# A helical minibinder for a sugar phosphotransferase

A leucine sits at the middle of this site, on a target helix that also presents a methionine, two isoleucines and an alanine. Charged and polar residues border this greasy strip. The target is protein-N(Pi)-phosphohistidine--sugar phosphotransferase from Enterobacteriaceae, and the binder has 63 residues. Every structure and outcome here is a computed prediction, plausible but unverified by measurement.

Target sequence: MVNIVHTRLDDRYIHGQVATGWIPHTQANLVVICNDAVAEDEMRKQLISIAAPEGVGVRYFSVQKTIDVIHQASQKQHILLMADNPLDALKLVENGVPIKELNLGNRAYSTAHDINVYKSYHVNHEEKLALDALVSKGVNVYYALTPNDSKQAYKG

Starting binder: MPRLAGFSEYEAHILYQAYSILAQGDPRKRREGKRVLRAWLRENPSLSPEARREARALIEAPQ

Structure prediction before any mutation:
Amino acid sequence: MVNIVHTRLDDRYIHGQVATGWIPHTQANLVVICNDAVAEDEMRKQLISIAAPEGVGVRYFSVQKTIDVIHQASQKQHILLMADNPLDALKLVENGVPIKELNLGNRAYSTAHDINVYKSYHVNHEEKLALDALVSKGVNVYYALTPNDSKQAYKG
Amino acid sequence: MPRLAGFSEYEAHILYQAYSILAQGDPRKRREGKRVLRAWLRENPSLSPEARREARALIEAPQ
């Protein structure tokens, strides 16, 4: 079975708190970045990869490609799975990707995702429904900025 | 970190990622990040003036 040690929604992907906090804390050795737009953006991939710690691999897949290939990962690969929105996370879960927990990290305000569900995390209405669906499927949805912060459970 | 005012969502994503690299304080990552930002400026002539100014500031920072 694929070893997804942590899943985080974060529109900045690999930044300081991820690079120095979540990656070492979870002992991840592979970051899988699951996003259709990032998968097509070579410049953005280069910047994200530079931020990764030494010895940690980074892979970039569309949502569908993630579904198609993630079960081929070795159990020795300790995967930090990253996406930026709850609709993509729900699609992954509905298609058998074993996400046990979902950490709501960063999603900037915009008119396209203007509902603030906690601190720095913003969604639209459909994404809020997706968070509710993830909870009812048994995913542990919470907010934690760093591994040392108390987890704040998403309650709807 | 740069504020989002005046940037498109795409420009903000690039600039925030570049800022995250530079904040790590690793000289090799700093050089590589600046190289990518220079290529970004060169390959994207339609960037906003605000994004171009911020990218140049990050490239020129002594960090």

Two binder helices cover the strip. From helix 1, I14, Q17 and I21 gather around the central leucine, target L47, while H13 meets target R44, and Y16 and S20 reach the target loop bearing R12 and H15. From helix 2, K29 and E32 lie against target I50, and V36 and W40 against target M43. Each candidate is built on the incumbent, the best design so far, and compared with it.

## Candidate 1

Q17R+S20H+E32D seems to hurt predicted binding badly. Binder R17 keeps target L47 and gains a hydrogen bond to the backbone of target R12, but gives up I48. Binder H20 loses the serine's contact with target H15. D32 still meets target I50, although nearby binder K29 loses its bond to the target backbone at A52. The losses appear to outweigh the new bond, with no single swap identifiable as the cause.

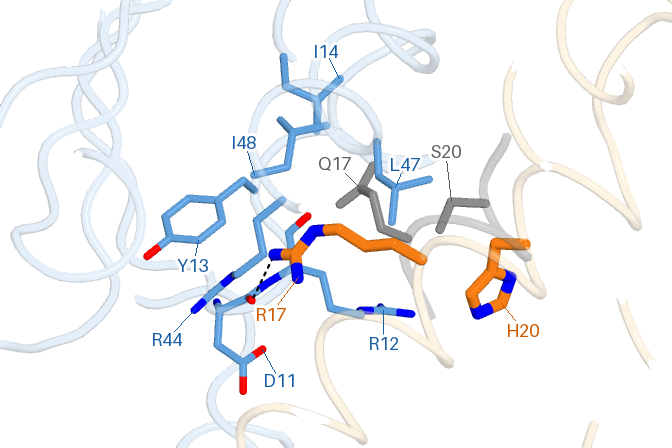
Q17R and S20H near target R12, L47 and I48, with old side chains in gray, new ones in orange and target residues in blue. Each close-up shows one of several predicted models, with close polar atoms joined by dashes; a bond that most other predictions lack is treated as absent in the text.

## Candidate 2

Carrying Y10S+I14T, the binder is predicted to hold the target far more weakly than the incumbent does. Binder I14 spans target M43, R44 and L47, whereas the smaller, more polar threonine reaches only L47. S10 drops the tyrosine's faint contact with target D41. Lost hydrophobic coverage is a plausible explanation.

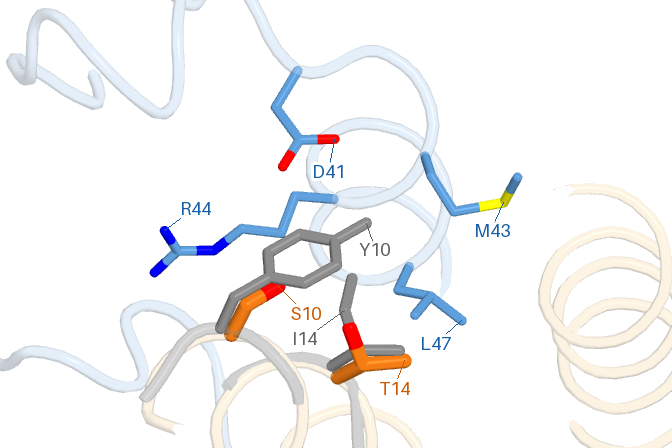
I14T and Y10S beside target D41, M43, R44 and L47.

## Candidate 3

For H13Y+Q17R+I21L, the computed verdict is strongly detrimental. The original residues run along target R44, L47, I48, I50 and A51. The variant cannot be placed reliably on the target, so there are no new contacts to interpret.

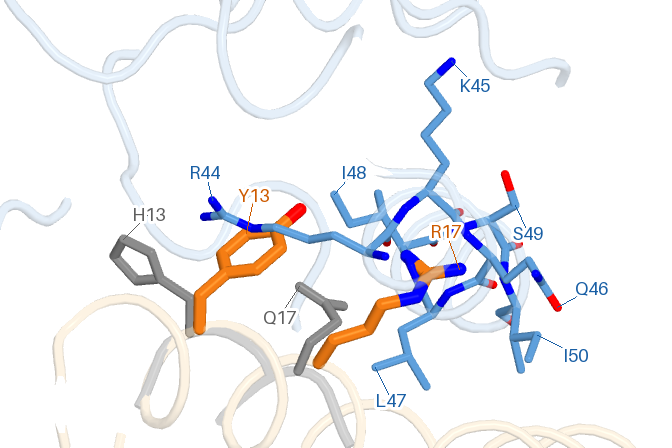
Q17R and H13Y, with the variant laid onto the earlier design's pose, near target R44, L47 and I48.

## Candidate 4

Next is H13Y+Q17I, whose modelled binding is much weaker than the incumbent's. Binder Y13 only grazes target D11 and R44, where histidine made a hydrogen bond to R44, and I17 keeps target L47 but loses I48. Binder S20 also leaves target H15, and K29 loses its backbone bond. Gains elsewhere, including a bond from binder Y16 to target R12, apparently fail to compensate.

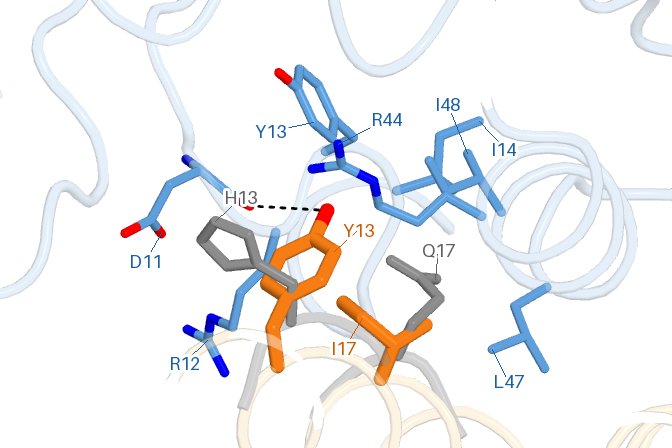
Q17I and H13Y among target D11, R44, L47 and I48.

## Candidate 5

S20D+W40Y is predicted to help binding. Binder D20 keeps the serine's contact with target H15 and adds a salt bridge to target R12, while Y40 rests on target M43 as tryptophan did. Binder Y16 eases off R12, and Y10 settles against target D41 and R44, hydrogen bonding to D41.

Pairing a carboxylate with the arginine is an attractive explanation, though the two swaps are not tested apart. Both carry forward into the new incumbent.

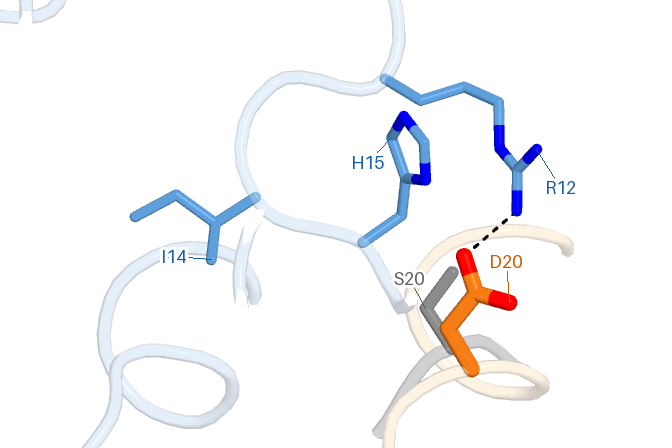
S20D beside target R12, I14 and H15.

## Candidate 6

With H13Q+I14V, the binder forms a weaker predicted interaction than the incumbent. Q13 preserves the hydrogen bond to target R44 but not the ring's packing. Binder V14, one carbon smaller than isoleucine, retains target M43 and loses L47. Both swaps thin the packing, which probably accounts for the decline.

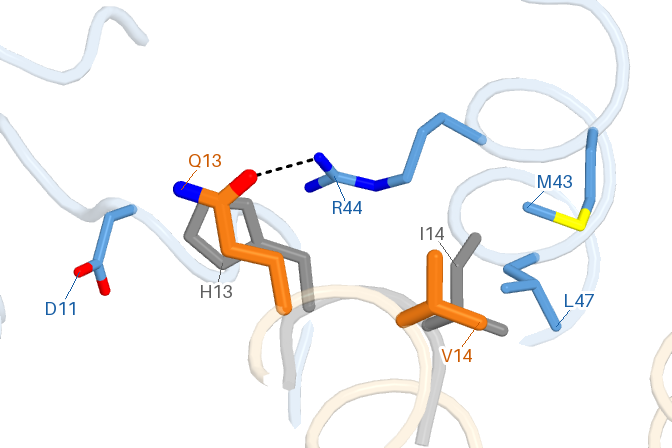
I14V and H13Q facing target D11, M43, R44 and L47.

## Candidate 7

The I14F+A39Y variant is computed to be highly detrimental. Binder F14 keeps target M43 but loses L47, and Y39 finds no stable partner. Binder Y10 loses its hold on target D41 and R44, while new contacts appear elsewhere, including binder L37 on target L47. Threonine, valine and phenylalanine each cover less of the site than isoleucine at binder position 14, suggesting that shape matters as well as greasiness.

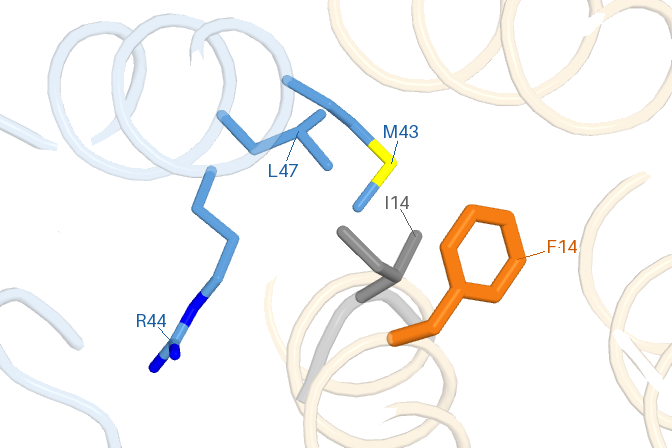
I14F against target M43, R44 and L47.

## Candidate 8

Under assessment here is Y10K+Y16L+A39T, and its expected binding is weaker than the incumbent's. Lysine might seem a natural partner for target D41, yet binder K10 hardly reaches it, and the tyrosine's hydrogen bond and packing are gone. Binder L16 and T39 stay as marginal as their predecessors. Losing the ring is a likely cost, alongside lost contacts from binder I21 and K29 to target A51 and A52.

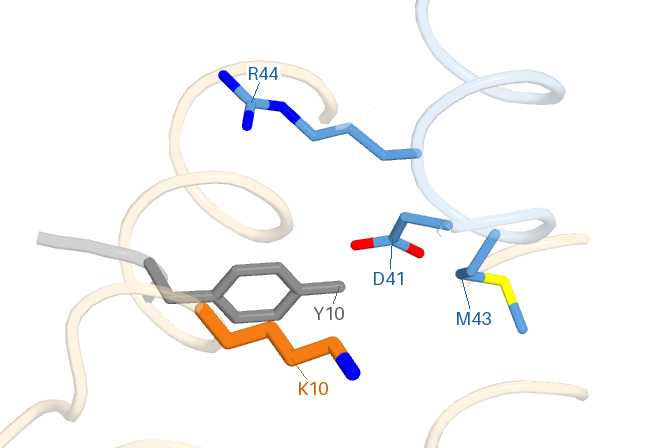
Y10K near target D41, M43 and R44.

## Candidate 9

D20N+E32H looks very damaging to predicted binding. Binder N20 is about the size of aspartate and still touches target H15, but without the charge it loses the salt bridge to R12. H32 lies on target I50 as glutamate did. Binder Y16 and Q17 pick up contacts with target R12, to little apparent benefit. This points to the charge at position 20, although H32 may share the blame.

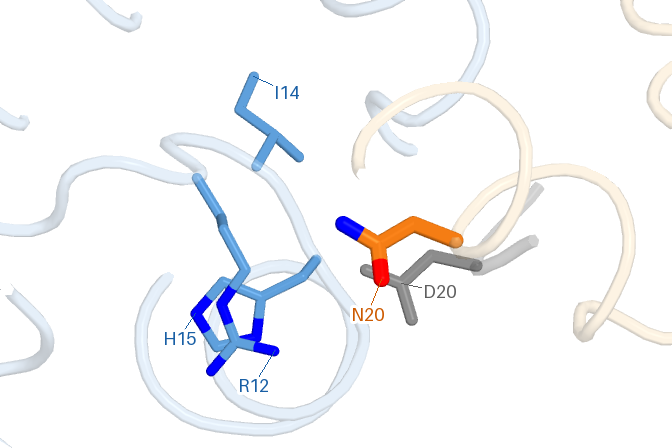
D20N beside target R12, I14 and H15.

## Candidate 10

Bearing Y10W+D20Y+I21Y, the binder is expected to engage the target far more weakly than the incumbent. No trustworthy bound arrangement emerges. The swaps remove the acid paired with target R12 and enlarge side chains already fitted against target D41 and L47, so lost charge and crowding are possible causes.

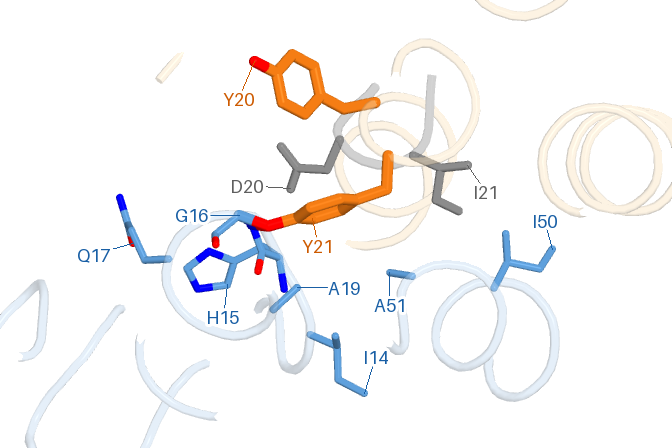
I21Y and D20Y with target H15, A19, I50 and A51.

## Candidate 11

On H13R+D20N, the predicted verdict is detrimental. Binder R13 still leans on target R44, but trades a hydrogen bond for the close approach of two positive charges. N20 loses both the salt bridge to target R12 and the contact with H15. Binder Q17 also lets go of target I48 and the backbone of target I14. Either swap could be responsible.

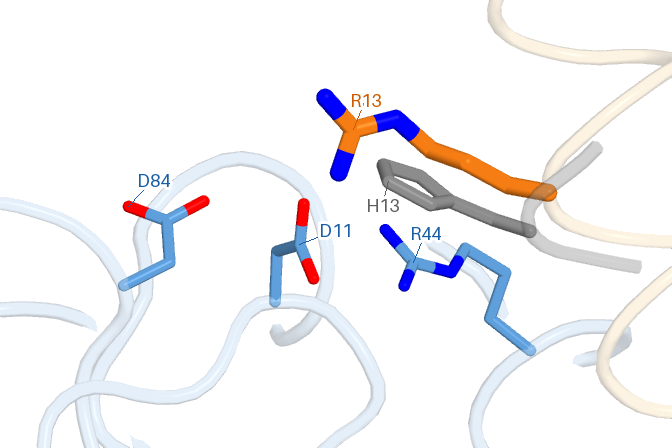
H13R among target D11, R44 and D84.

## Candidate 12

The variant here is D20G+K29A+E43W, and its computed binding falls far below the incumbent's. Binder G20 gives up target R12 and H15, and A29 gives up target I50 and the backbone of A52. Binder W43 merely brushes target R12. The binder shifts on the target and its H13 loses the bond to target R44, as might follow from removing an anchor on each helix.

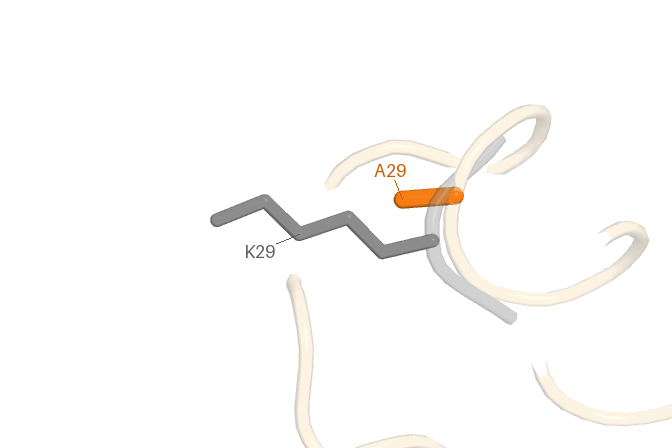
K29A, with the old binder laid onto the new pose and no target residue close enough to draw.

## Candidate 13

E9N+E32K seems not to matter for predicted binding. Binder N9 loses the glutamate's hydrogen bond to target H113 and only skims Y109 and S110, while binder H13 and Q24 gain contacts with target D11 and A51. K32 stays on target I50 despite the reversed charge, suggesting that this contact uses the side chain's carbon stem. The incumbent stays.

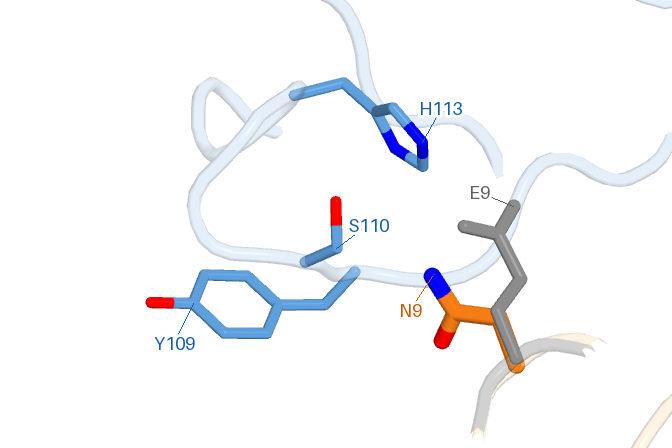
E9N near target Y109, S110 and H113.

## Candidate 14

Carrying H13R+I21V, the binder forms a modelled interaction that roughly matches the incumbent's. Binder R13 again sits near target R44, but now also makes a salt bridge to target D11, which may offset the repulsion. V21 retains target L47, I50 and A51, and binder A18 joins in on L47. Arginine is thus tolerable here with D20 present, which casts suspicion on D20N in candidate 11. Neither swap is kept.

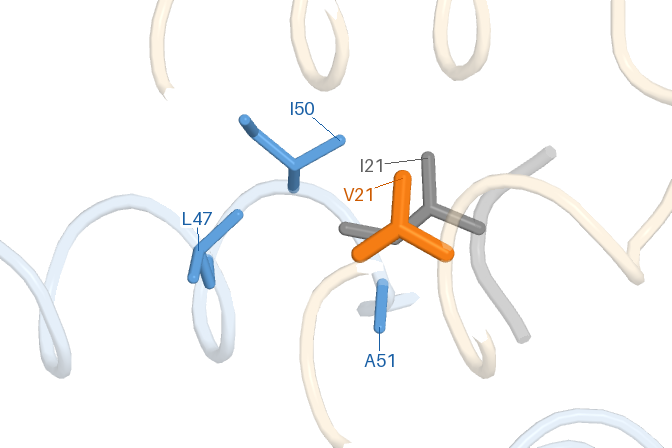
I21V against target L47, I50 and A51.

## Candidate 15

R28F+E43Q is computed to be inconsequential. Binder R28 has only a glancing contact with target E54 in the incumbent, and F28 has no lasting one. Binder position 43 remains at the fringe of target M43. There seems to be little to lose at either position, and the incumbent stands.

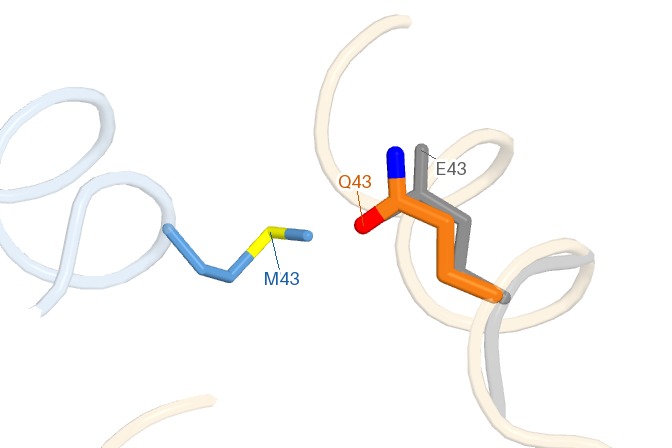
Binder swap E43Q beside target M43.

## Candidate 16

Here the variant is Y16Q+Q24M+A39R, and its predicted binding is stronger than the incumbent's. All three positions go from marginal to real contact. Binder Q16 lies against target R12, and the flexible, nonpolar M24 bridges target H15 and A51. R39 stretches along target M43 and hydrogen bonds to Q46, beyond an alanine's reach.

In exchange, binder H13 loses its bond to target R44, and I21 leaves target A51. Filling out the rim probably outweighs these losses, though no swap can be credited alone. All three carry forward.

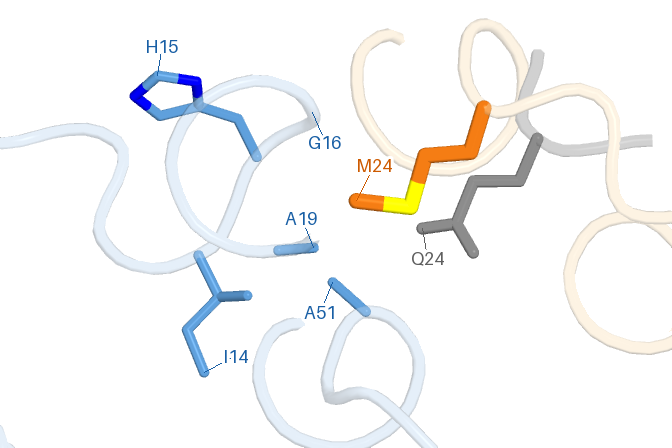
Q24M among target H15, G16, A19 and A51.

## Candidate 17

A5R+I21V+S46G appears to leave modelled binding unchanged. Binder loop positions 5 and 46 make no stable target contact before or after. V21 keeps target I50 and loses L47, but binder A18 now touches L47, perhaps making up the difference. The swaps are not retained.

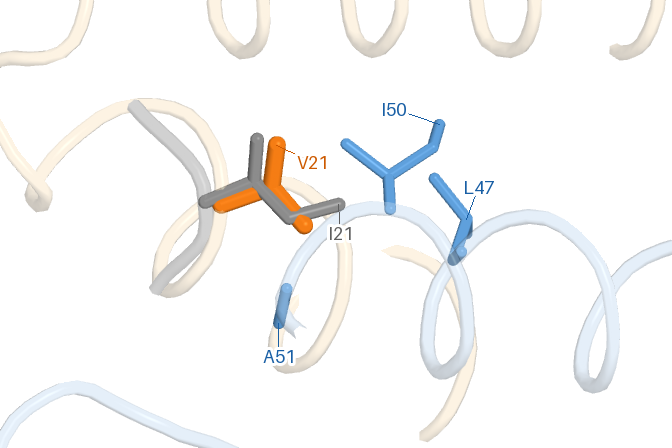
I21V near target L47, I50 and A51.

## Candidate 18

With Q17N+I21V+G33A, the predicted interaction is about equal to the incumbent's. Binder N17 keeps target L47 and exchanges packing on I48 for hydrogen bonds to target R44 and the R12 backbone. V21 again cedes L47 as binder A18 meets it, and A33 barely engages, like the glycine before it. Binder M24 loses target H15, while K29 gains a bond to the backbone of target I50. Gains and losses seem to cancel, and the incumbent remains.

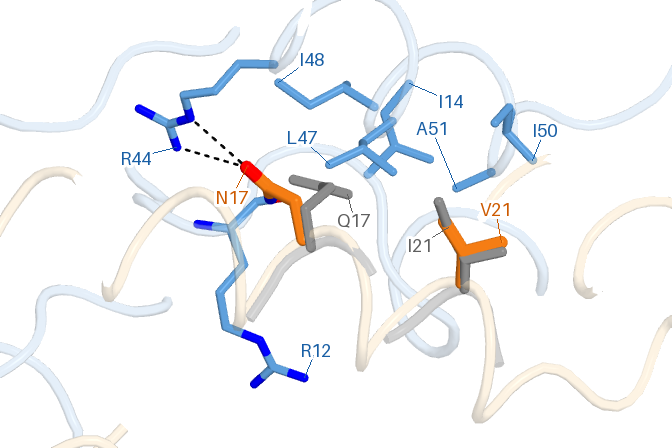
Q17N and I21V with target R12, R44, L47, I48 and I50.

## Candidate 19

For Q17N+E32A+A61V, the computed verdict is neutral. Binder N17 repeats its trade of packing for hydrogen bonds, and loop position 61 stays out of contact. Even alanine at binder position 32 touches target I50, consistent with the glutamate's charge being dispensable. None of these swaps is adopted.

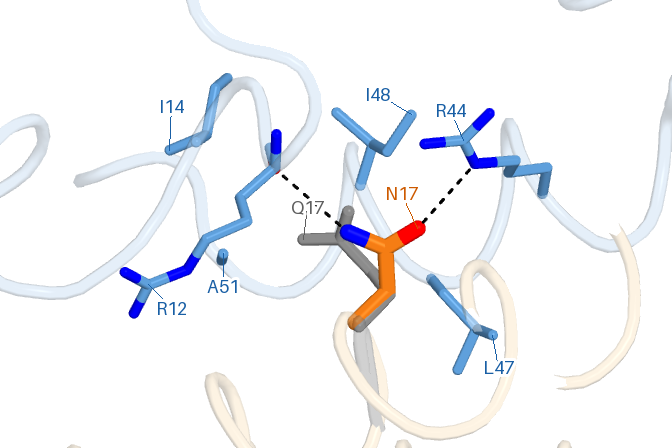
Q17N among target R12, R44, L47 and I48.

## The best design

The best design is candidate 16, which carries Y16Q+S20D+Q24M+A39R+W40Y relative to the start. Its predicted binding is far better than the starting binder's, and its interface is modelled with confidence.

Final binder: MPRLAGFSEYEAHILQQAYDILAMGDPRKRREGKRVLRRYLRENPSLSPEARREARALIEAPQ

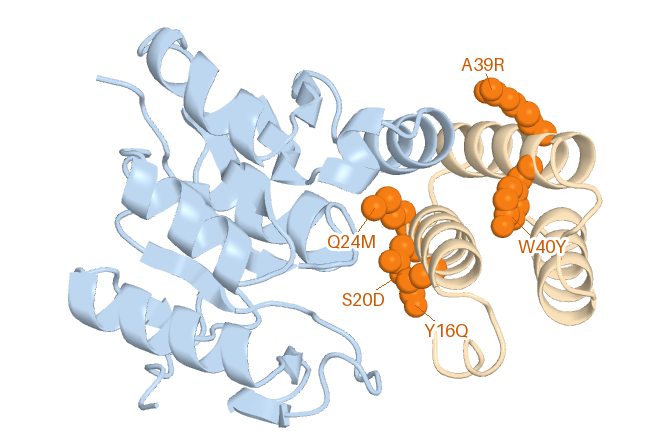
The whole final complex, with the target in pale blue, the binder in pale orange and side chains that differ from the start as orange spheres.

## What this target wants

At the core, the predictions favor well-fitted aliphatic side chains over target M43, L47 and I50, supplied by binder I14, I21 and V36, with an aromatic residue at position 40. Every candidate that replaces binder I14 fares worse, though always in company with other swaps. Position 21 tolerates valine, and position 17 suits an amide, either glutamine or asparagine.

Around the core, they favor an aspartate at binder position 20 to pair with target R12, a tyrosine at 10 against target D41 and R44, and a lysine at 29 that crosses target I50 to reach the backbone beyond. Long, flexible side chains at the rim help as a group: binder Q16 on target R12, M24 on target H15 and A51, and R39 on target M43 and Q46. Binder positions 9, 28 and 43 and the tested loop positions have some freedom, and 32 accepts lysine or alanine.

The predictions argue against removing the charge at binder position 20, replacing Y10 or I14, or trimming K29. Candidates with arginine or isoleucine at 17, or tyrosine at 13 or 21, also do poorly. Each of these warnings rests on combined swaps, and the most consistent support is for keeping binder Y10, I14 and D20.